# Reshaping a Minibinder for a Bacteroidota Mobilization Protein

The target is a mobilization protein from Bacteroidota, or possibly one domain of it. The site is mostly helical and mixes nonpolar side chains with polar and charged ones.

Target sequence: MKKTKKIEFRVTHTEALIIKNKAEKVGCSVSEYIRNTALDYSLAYKLTPDEVEVYKLLNKYADNFRRISNLFKLGDTTGVKEHSIETANLIRTHLQKLL

Starting minibinder, 87 residues: STEEYIRTLKAYSEELEDLIDQLFATLAEYEATRARIAANGTEEDKALAEALKDKILSLIDQAIATLEQMIVVHEEYFAEIIAIRNQ

Predicted complex (target, then binder):
Amino acid sequence: MKKTKKIEFRVTHTEALIIKNKAEKVGCSVSEYIRNTALDYSLAYKLTPDEVEVYKLLNKYADNFRRISNLFKLGDTTGVKEHSIETANLIRTHLQKLL
Amino acid sequence: STEEYIRTLKAYSEELEDLIDQLFATLAEYEATRARIAANGTEEDKALAEALKDKILSLIDQAIATLEQMIVVHEEYFAEIIAIRNQ
Repeated sequence: MKKTKKIEFRVTHTEALIIKNKAEKVGCSVSEYIRNTALDYSLAYKLTPDEVEVYKLLNKYADNFRRISNLFKLGDTTGVKEHSIETANLIRTHLQKLL
Repeated sequence: STEEYIRTLKAYSEELEDLIDQLFATLAEYEATRARIAANGTEEDKALAEALKDKILSLIDQAIATLEQMIVVHEEYFAEIIAIRNQ
């Protein structure tokens, strides 16, 4: 998916630090963190529960892989294996429900 | 259509499973290579470890890209459903 648009807004200094810390803990950019959080909330109003669940699961899988990348860069290969297994199992369970 | 949507998500899900299988295999080879380096590794082992590290990161990037495409497919299907419901 190409991101061709920019959204800007102002926050207080304290808000910026909180948002940055939250994005760093999850292992993604501030922009990715805000976009995922806002899209999940705004789309929930317009989607049926099943459609919201699929969107949330796909975003959760993407966030899990981003976390796995960060764990690997930090040398935590045990964490990489554990989260990779968890993610694979979640994907297989979801795929079975699509059948 | 709903049939096309399900077929497409299944294809991407199968691609994700393949990427995860490759990730596990590459991680196992990477750990074995690191163990050889720690014990008495060669320059070939050190070069292999660097290549495996790059492949692991590339596989993760590919998985994320696949998931982002699945999100686009879901968003397109949602737009189709809204159009039908507004008729």

Every structure here, and every gain, loss or tie, is calculated rather than measured. Each trial makes replacements in the running best binder and is compared with it.

## 1. Glu17 to Leu

Problem: What happens on changing Glu17 to Leu in the binder's first helix?

Solution: Predicted affinity increases greatly, and this becomes the running best. The starting design cannot be placed reliably on the target, but Leu17 settles against target Ala88, Ile91 and Arg92. Leucine probably suits this largely nonpolar patch, where burying a charge would be costly.

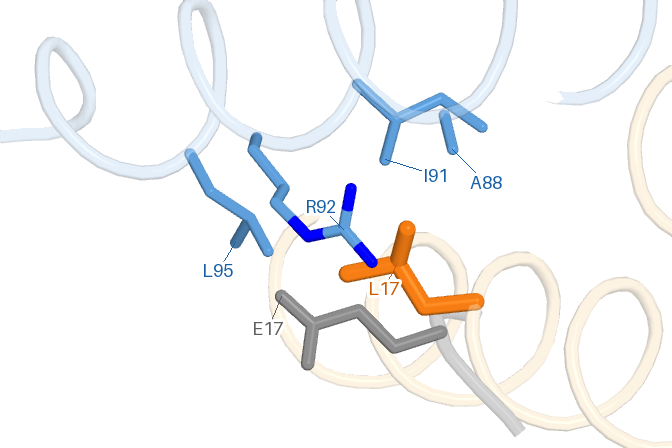
Glu17 to Leu, with the old side chain gray, the new one orange, and target Ala88, Ile91, Arg92 and Leu95 blue. In every panel, a dashed line is a polar contact in that particular model; some don't hold up in repeat predictions, and the text doesn't count them.

## 2. Leu27 to Gln

Problem: Farther along that helix, how does Leu27 to Gln fare?

Solution: The calculation strongly disfavors it, so Leu27 stays. Leucine contacts target Phe72, Thr77, Val80 and Lys81, whereas glutamine keeps only Val80. A polar amide seems a poor substitute in this cluster.

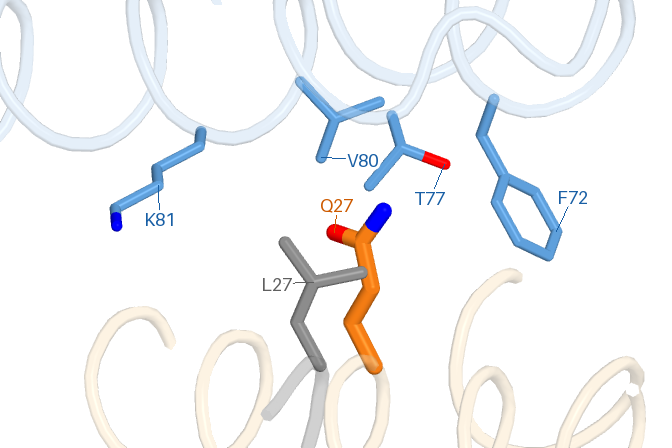
Leu27 to Gln beside target Phe72, Thr77, Val80 and Lys81.

## 3. Leu57 to Ser

Problem: What does Leu57 to Ser do in the second helix?

Solution: Predicted affinity decreases, and the replacement is dropped. Leucine rests against target Phe72 and Lys73, while serine only grazes Phe72, probably leaving the ring less covered.

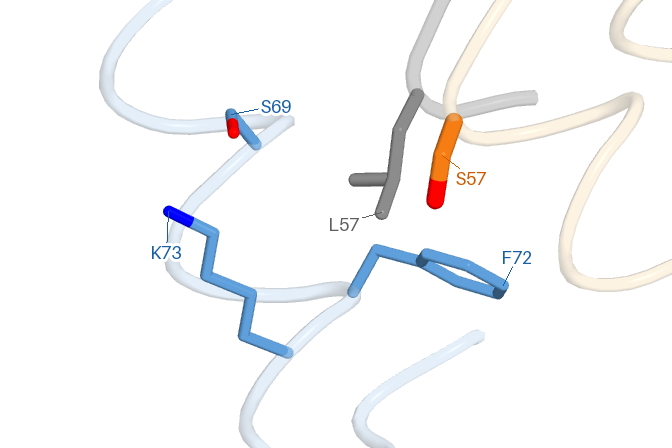
Leu57 to Ser near target Ser69, Phe72 and Lys73.

## 4. Leu27 to Lys and Ala63 to Glu

Problem: What about one replacement in each helix, Leu27 to Lys and Ala63 to Glu?

Solution: The pair underperforms badly in silico and is discarded. The binder no longer has a dependable modelled placement. Charges may be unwelcome where Leu27 meets target Phe72 and Val80, or where Ala63 meets target Phe65, but the two effects cannot be separated.

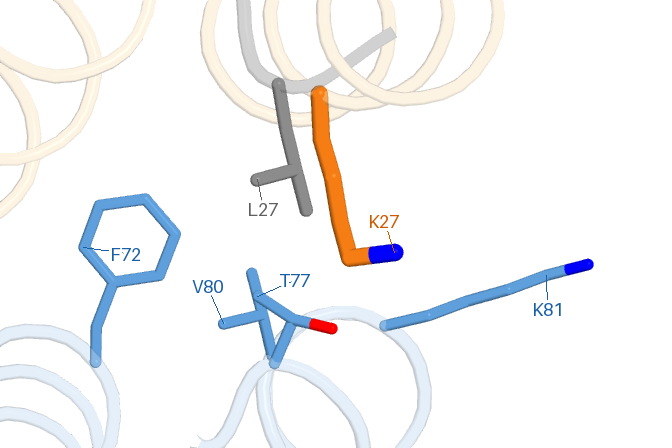
Leu27 to Lys with target Phe72, Thr77, Val80 and Lys81.

## 5. Asn86 to Gln

Problem: Does Asn86 to Gln, at the end of the second helix, matter?

Solution: Predicted affinity is about the same, and Asn86 remains. Neither amide makes lasting contact with the target.

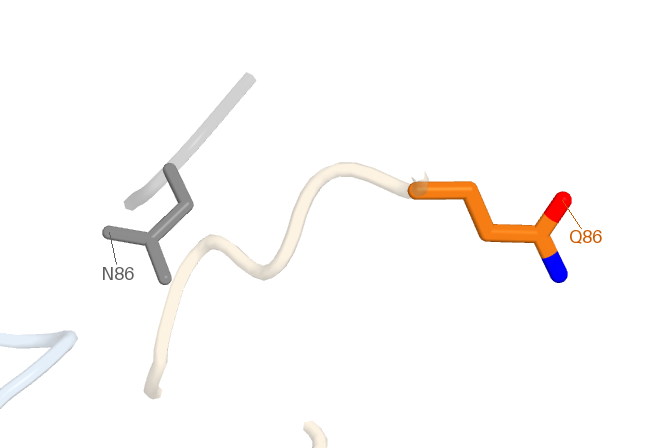
Asn86 to Gln, with the old binder laid onto the new pose and no target residue close enough to draw.

## 6. Gly41 to Pro

Problem: How does the binder's loop respond to Gly41 to Pro?

Solution: The calculation has no real preference, so Gly41 stays. Proline restricts the backbone more than glycine, but neither steadily engages the target.

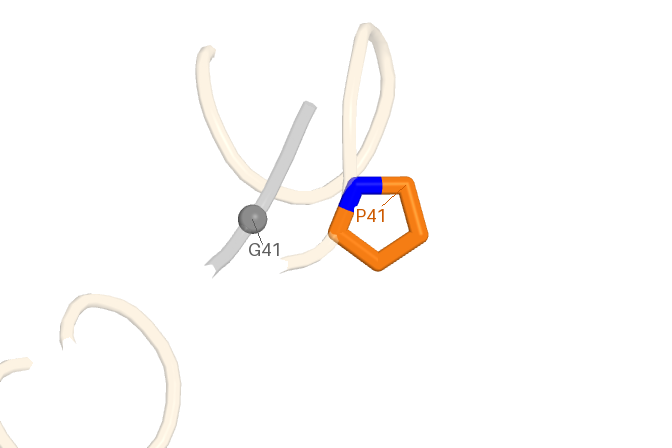
Gly41 to Pro, with no target residue near enough to show.

## 7. Leu9 to Met and Leu67 to Phe

Problem: What follows from Leu9 to Met in the first helix and Leu67 to Phe in the second?

Solution: Predicted affinity is much lower, and neither is kept. Binder position 9 switches from target Leu98 to Leu58. Phe67 retains leucine's contacts with target Tyr61, Ala62 and Phe65 and adds Ile91. The ring may crowd the interface, although the methionine could also be responsible.

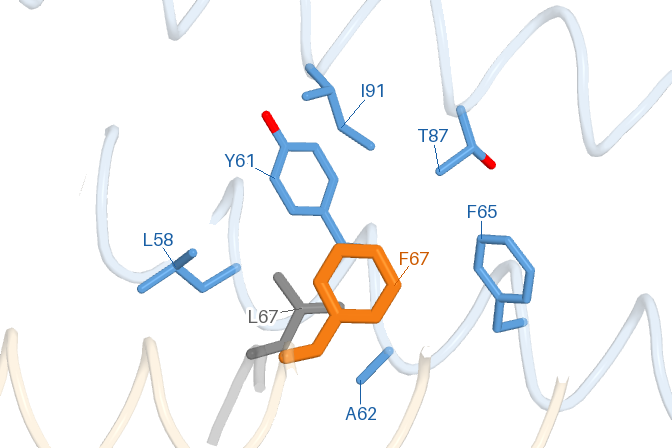
Leu67 to Phe among target Leu58, Tyr61, Ala62, Phe65, Thr87 and Ile91.

## 8. Leu17 to Tyr

Problem: Back in the first helix, what is the effect of Leu17 to Tyr?

Solution: Predicted affinity decreases sharply, so Leu17 stays. Leucine's fit against target Ala88, Ile91 and Arg92 gives way to an uncertain binding arrangement. Taken with glutamate, this suggests that the patch prefers a nonpolar side chain of moderate size.

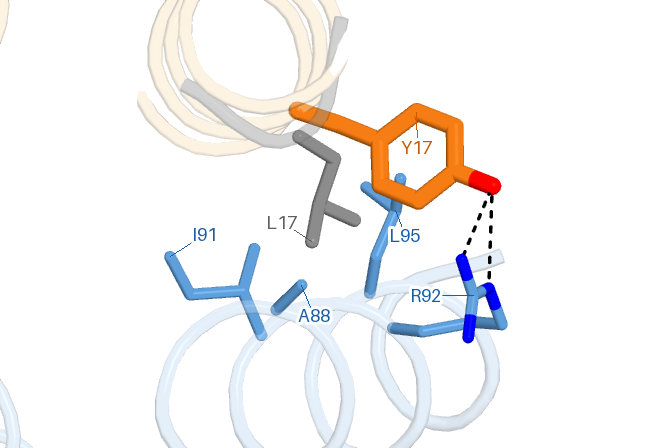
Leu17 to Tyr with target Ala88, Ile91, Arg92 and Leu95.

## 9. Leu67 to Ala

Problem: How does Leu67 to Ala, in the second helix, compare?

Solution: It outperforms the running best in silico by a wide margin and takes its place. Alanine keeps target Tyr61 and Ala62 but gives up Phe65. Meanwhile, binder Leu16 gains target Tyr61 and Phe65, and binder Met70 also reaches that tyrosine. The smaller side chain seems to let its neighbors close around the rings.

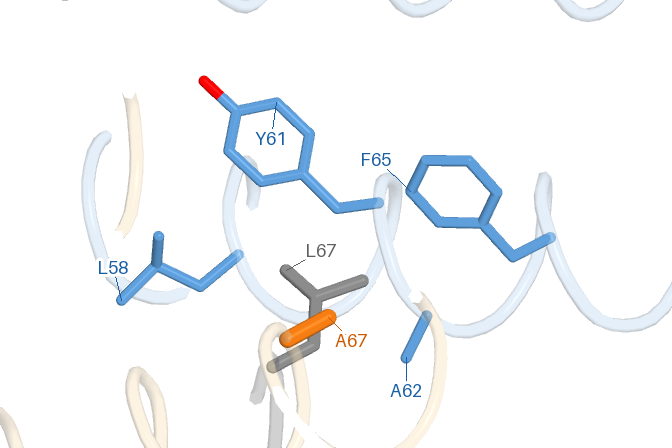
Leu67 to Ala beside target Leu58, Tyr61, Ala62 and Phe65.

## 10. Lys10 to Met and Leu23 to Val

Problem: What do Lys10 to Met and Leu23 to Val do together in the first helix?

Solution: Predicted affinity holds roughly level, and neither is adopted. Met10 keeps lysine's contacts with target Leu95, Leu98 and Leu99 but loses its hydrogen bond to the Leu98 backbone. Binder Leu23 skims target Ile68, Val80 and Ser84, and valine skims only Val80. Small effects may cancel.

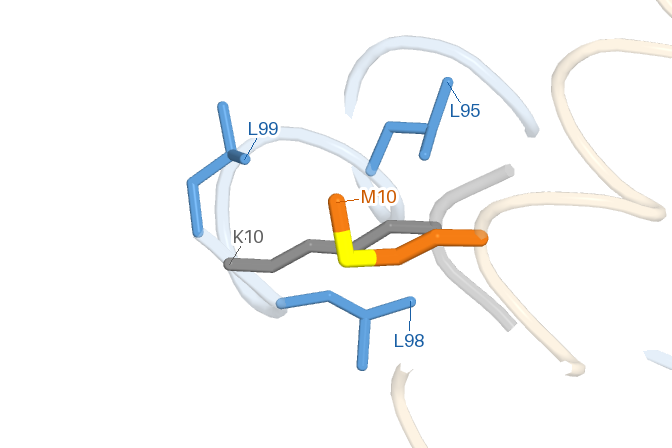
Lys10 to Met near target Leu95, Leu98 and Leu99.

## 11. Glu68 to Tyr

Problem: Where does Glu68 to Tyr, in the second helix, leave the design?

Solution: The two essentially tie in silico, and Glu68 remains. A salt bridge to target Arg66 becomes a hydrogen bond, with packing against target Ala62 and Arg66. The exchange appears to be even.

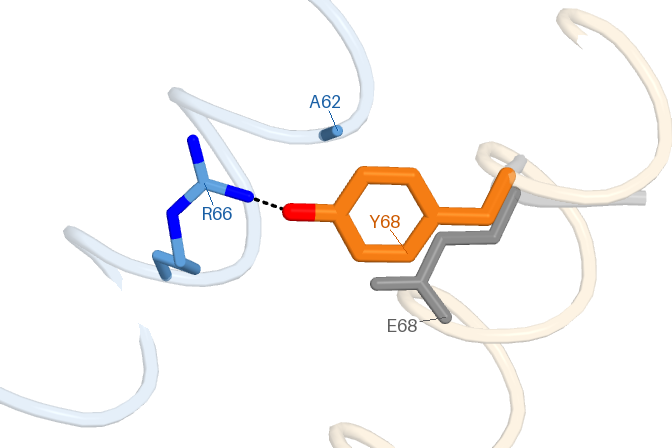
Glu68 to Tyr beside target Ala62 and Arg66.

## 12. Lys10 to Ile and Phe78 to Val

Problem: What comes of Lys10 to Ile in the first helix with Phe78 to Val in the second?

Solution: Predicted affinity is higher, and both enter the running best. Ile10 lies against target Leu95, Leu98 and Leu99, without lysine's hydrogen bond. Val78 keeps phenylalanine's contact with target Leu47 and adds Glu51. Elsewhere, binder Ile60 gains target Phe65, while binder Glu75 loses its hydrogen bond to target Tyr55. Isoleucine plausibly suits the leucine patch, but nonpolar methionine brings no gain in its own pairing, and neither replacement can take sole credit.

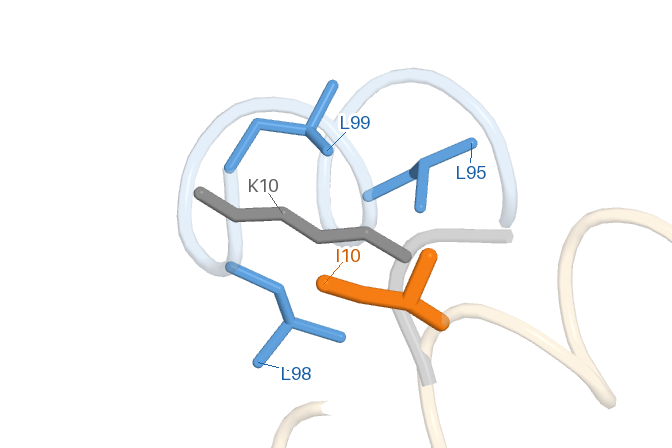
Lys10 to Ile near target Leu95, Leu98 and Leu99.

## 13. Ile20 to Thr and Glu31 to Tyr

Problem: How does the first helix take Ile20 to Thr with Glu31 to Tyr?

Solution: The pair is disfavored by the calculation and set aside. Thr20 keeps target Phe65 but loses Ala88. Tyr31 leans on target Thr77, giving up glutamate's hydrogen bond to it and a salt bridge to target Lys81. Binder Leu27 also loses Thr77 and Lys81 as partners. Either replacement could account for the decline.

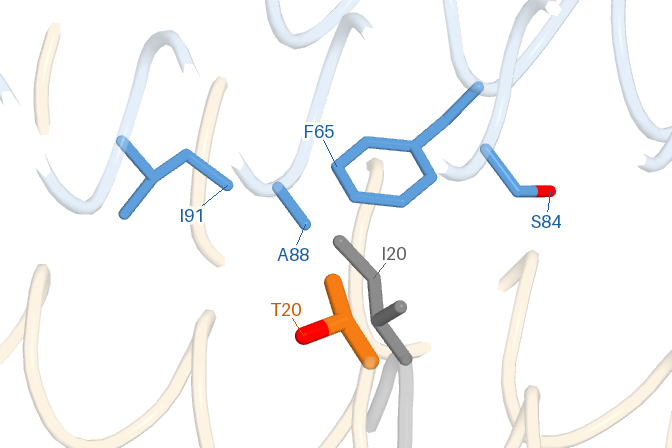
Ile20 to Thr among target Phe65, Ser84, Ala88 and Ile91.

## 14. Leu16 to Arg

Problem: What does Leu16 to Arg bring to the first helix?

Solution: Predicted affinity decreases, so Leu16 stays. Leucine contacts target Tyr61, Phe65 and Ile91, while arginine only brushes Ile91. Binder Ala67 and Met70 also lose target Tyr61, suggesting that the long, charged side chain unsettles this nonpolar cluster.

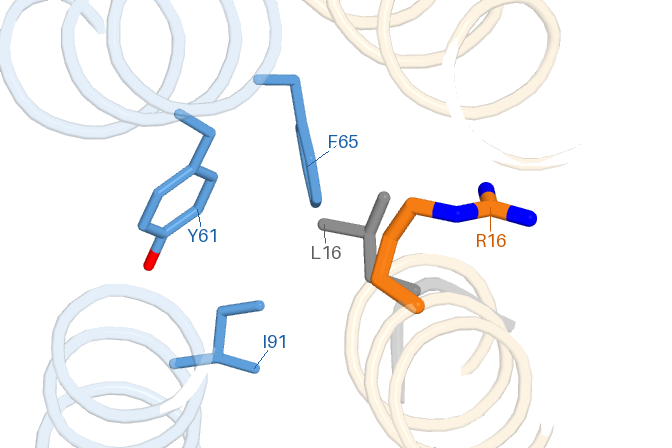
Leu16 to Arg beside target Tyr61, Phe65 and Ile91.

## 15. Leu16 to Tyr and Glu75 to Leu

Problem: What about Leu16 to Tyr, joined by Glu75 to Leu in the second helix?

Solution: This variant underperforms in silico and is not kept. Tyr16 retains leucine's partners, adds target Thr87 and hydrogen bonds to the backbone of target Tyr61. Leu75 keeps target Tyr55 and adds Leu43. These added contacts do not explain the result.

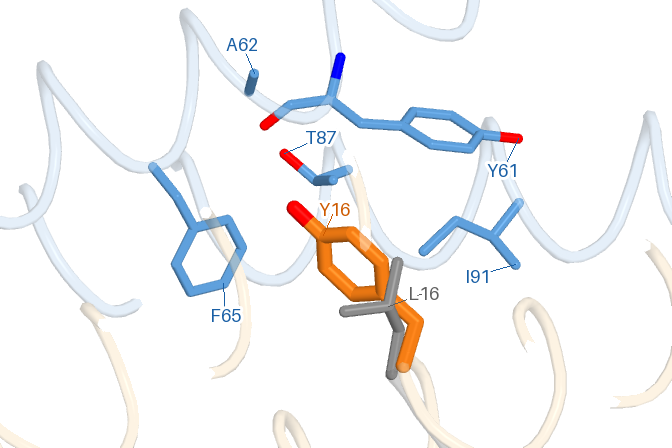
Leu16 to Tyr among target Tyr61, Ala62, Phe65, Thr87 and Ile91.

## 16. Leu23 to Phe

Problem: How does Leu23 to Phe fare in the first helix?

Solution: Predicted affinity is essentially unchanged, and Leu23 remains. The ring sits more firmly against target Ile68 and Val80, but binder Phe24 loses target Ile85, and binder Leu27 loses target Thr77 and Val80. The gains and losses may balance.

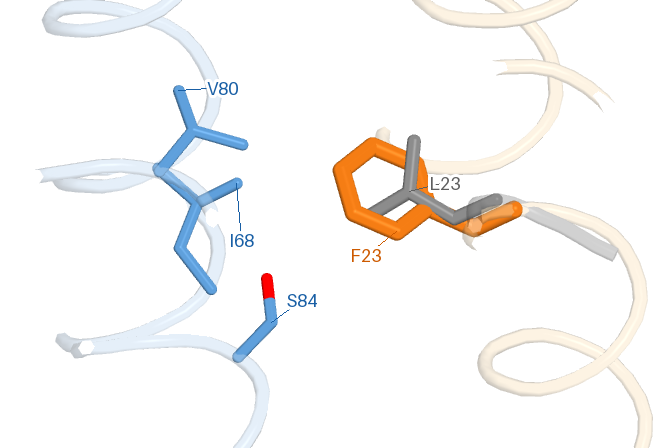
Leu23 to Phe near target Ile68, Val80 and Ser84.

## What this target wants

The overall best comes from trial 12 and carries Glu17 to Leu, Leu67 to Ala, Lys10 to Ile and Phe78 to Val. Its predicted affinity is far higher than the starting design's, and its interface is modelled with confidence.

Final sequence: STEEYIRTLIAYSEELLDLIDQLFATLAEYEATRARIAANGTEEDKALAEALKDKILSLIDQAIATAEQMIVVHEEYVAEIIAIRNQ

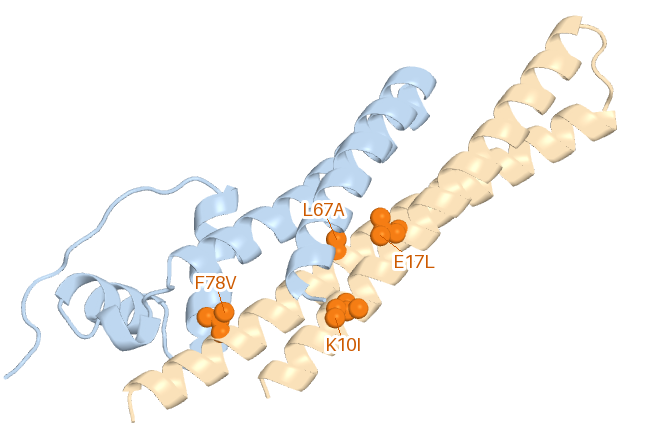
The final complex, with the target pale blue, the binder pale orange and side chains that differ from the start as orange spheres.

The predictions favor two helices with a nonpolar face of carefully matched sizes. Leucine suits binder position 17 against target Ala88 and Ile91, position 16 against target Tyr61 and Phe65, and positions 27 and 57 around target Phe72. Binder position 67 does best with a small alanine, and Ile10 and Val78 are favored as a pair.

In the model, salt bridges border this face, linking binder Glu31, Glu68 and Arg85 to target Lys81, Arg66 and Glu51, respectively, although tyrosine can stand in for Glu68. Binder positions 23, 41 and 86 tolerate the replacements tried.

The calculations argue against polar or charged residues in place of binder leucines 16, 17, 27 and 57. Less certainly, since the evidence comes from paired replacements, they also discourage bulky rings at binder positions 16 and 67 and giving up Ile20 and Glu31 together.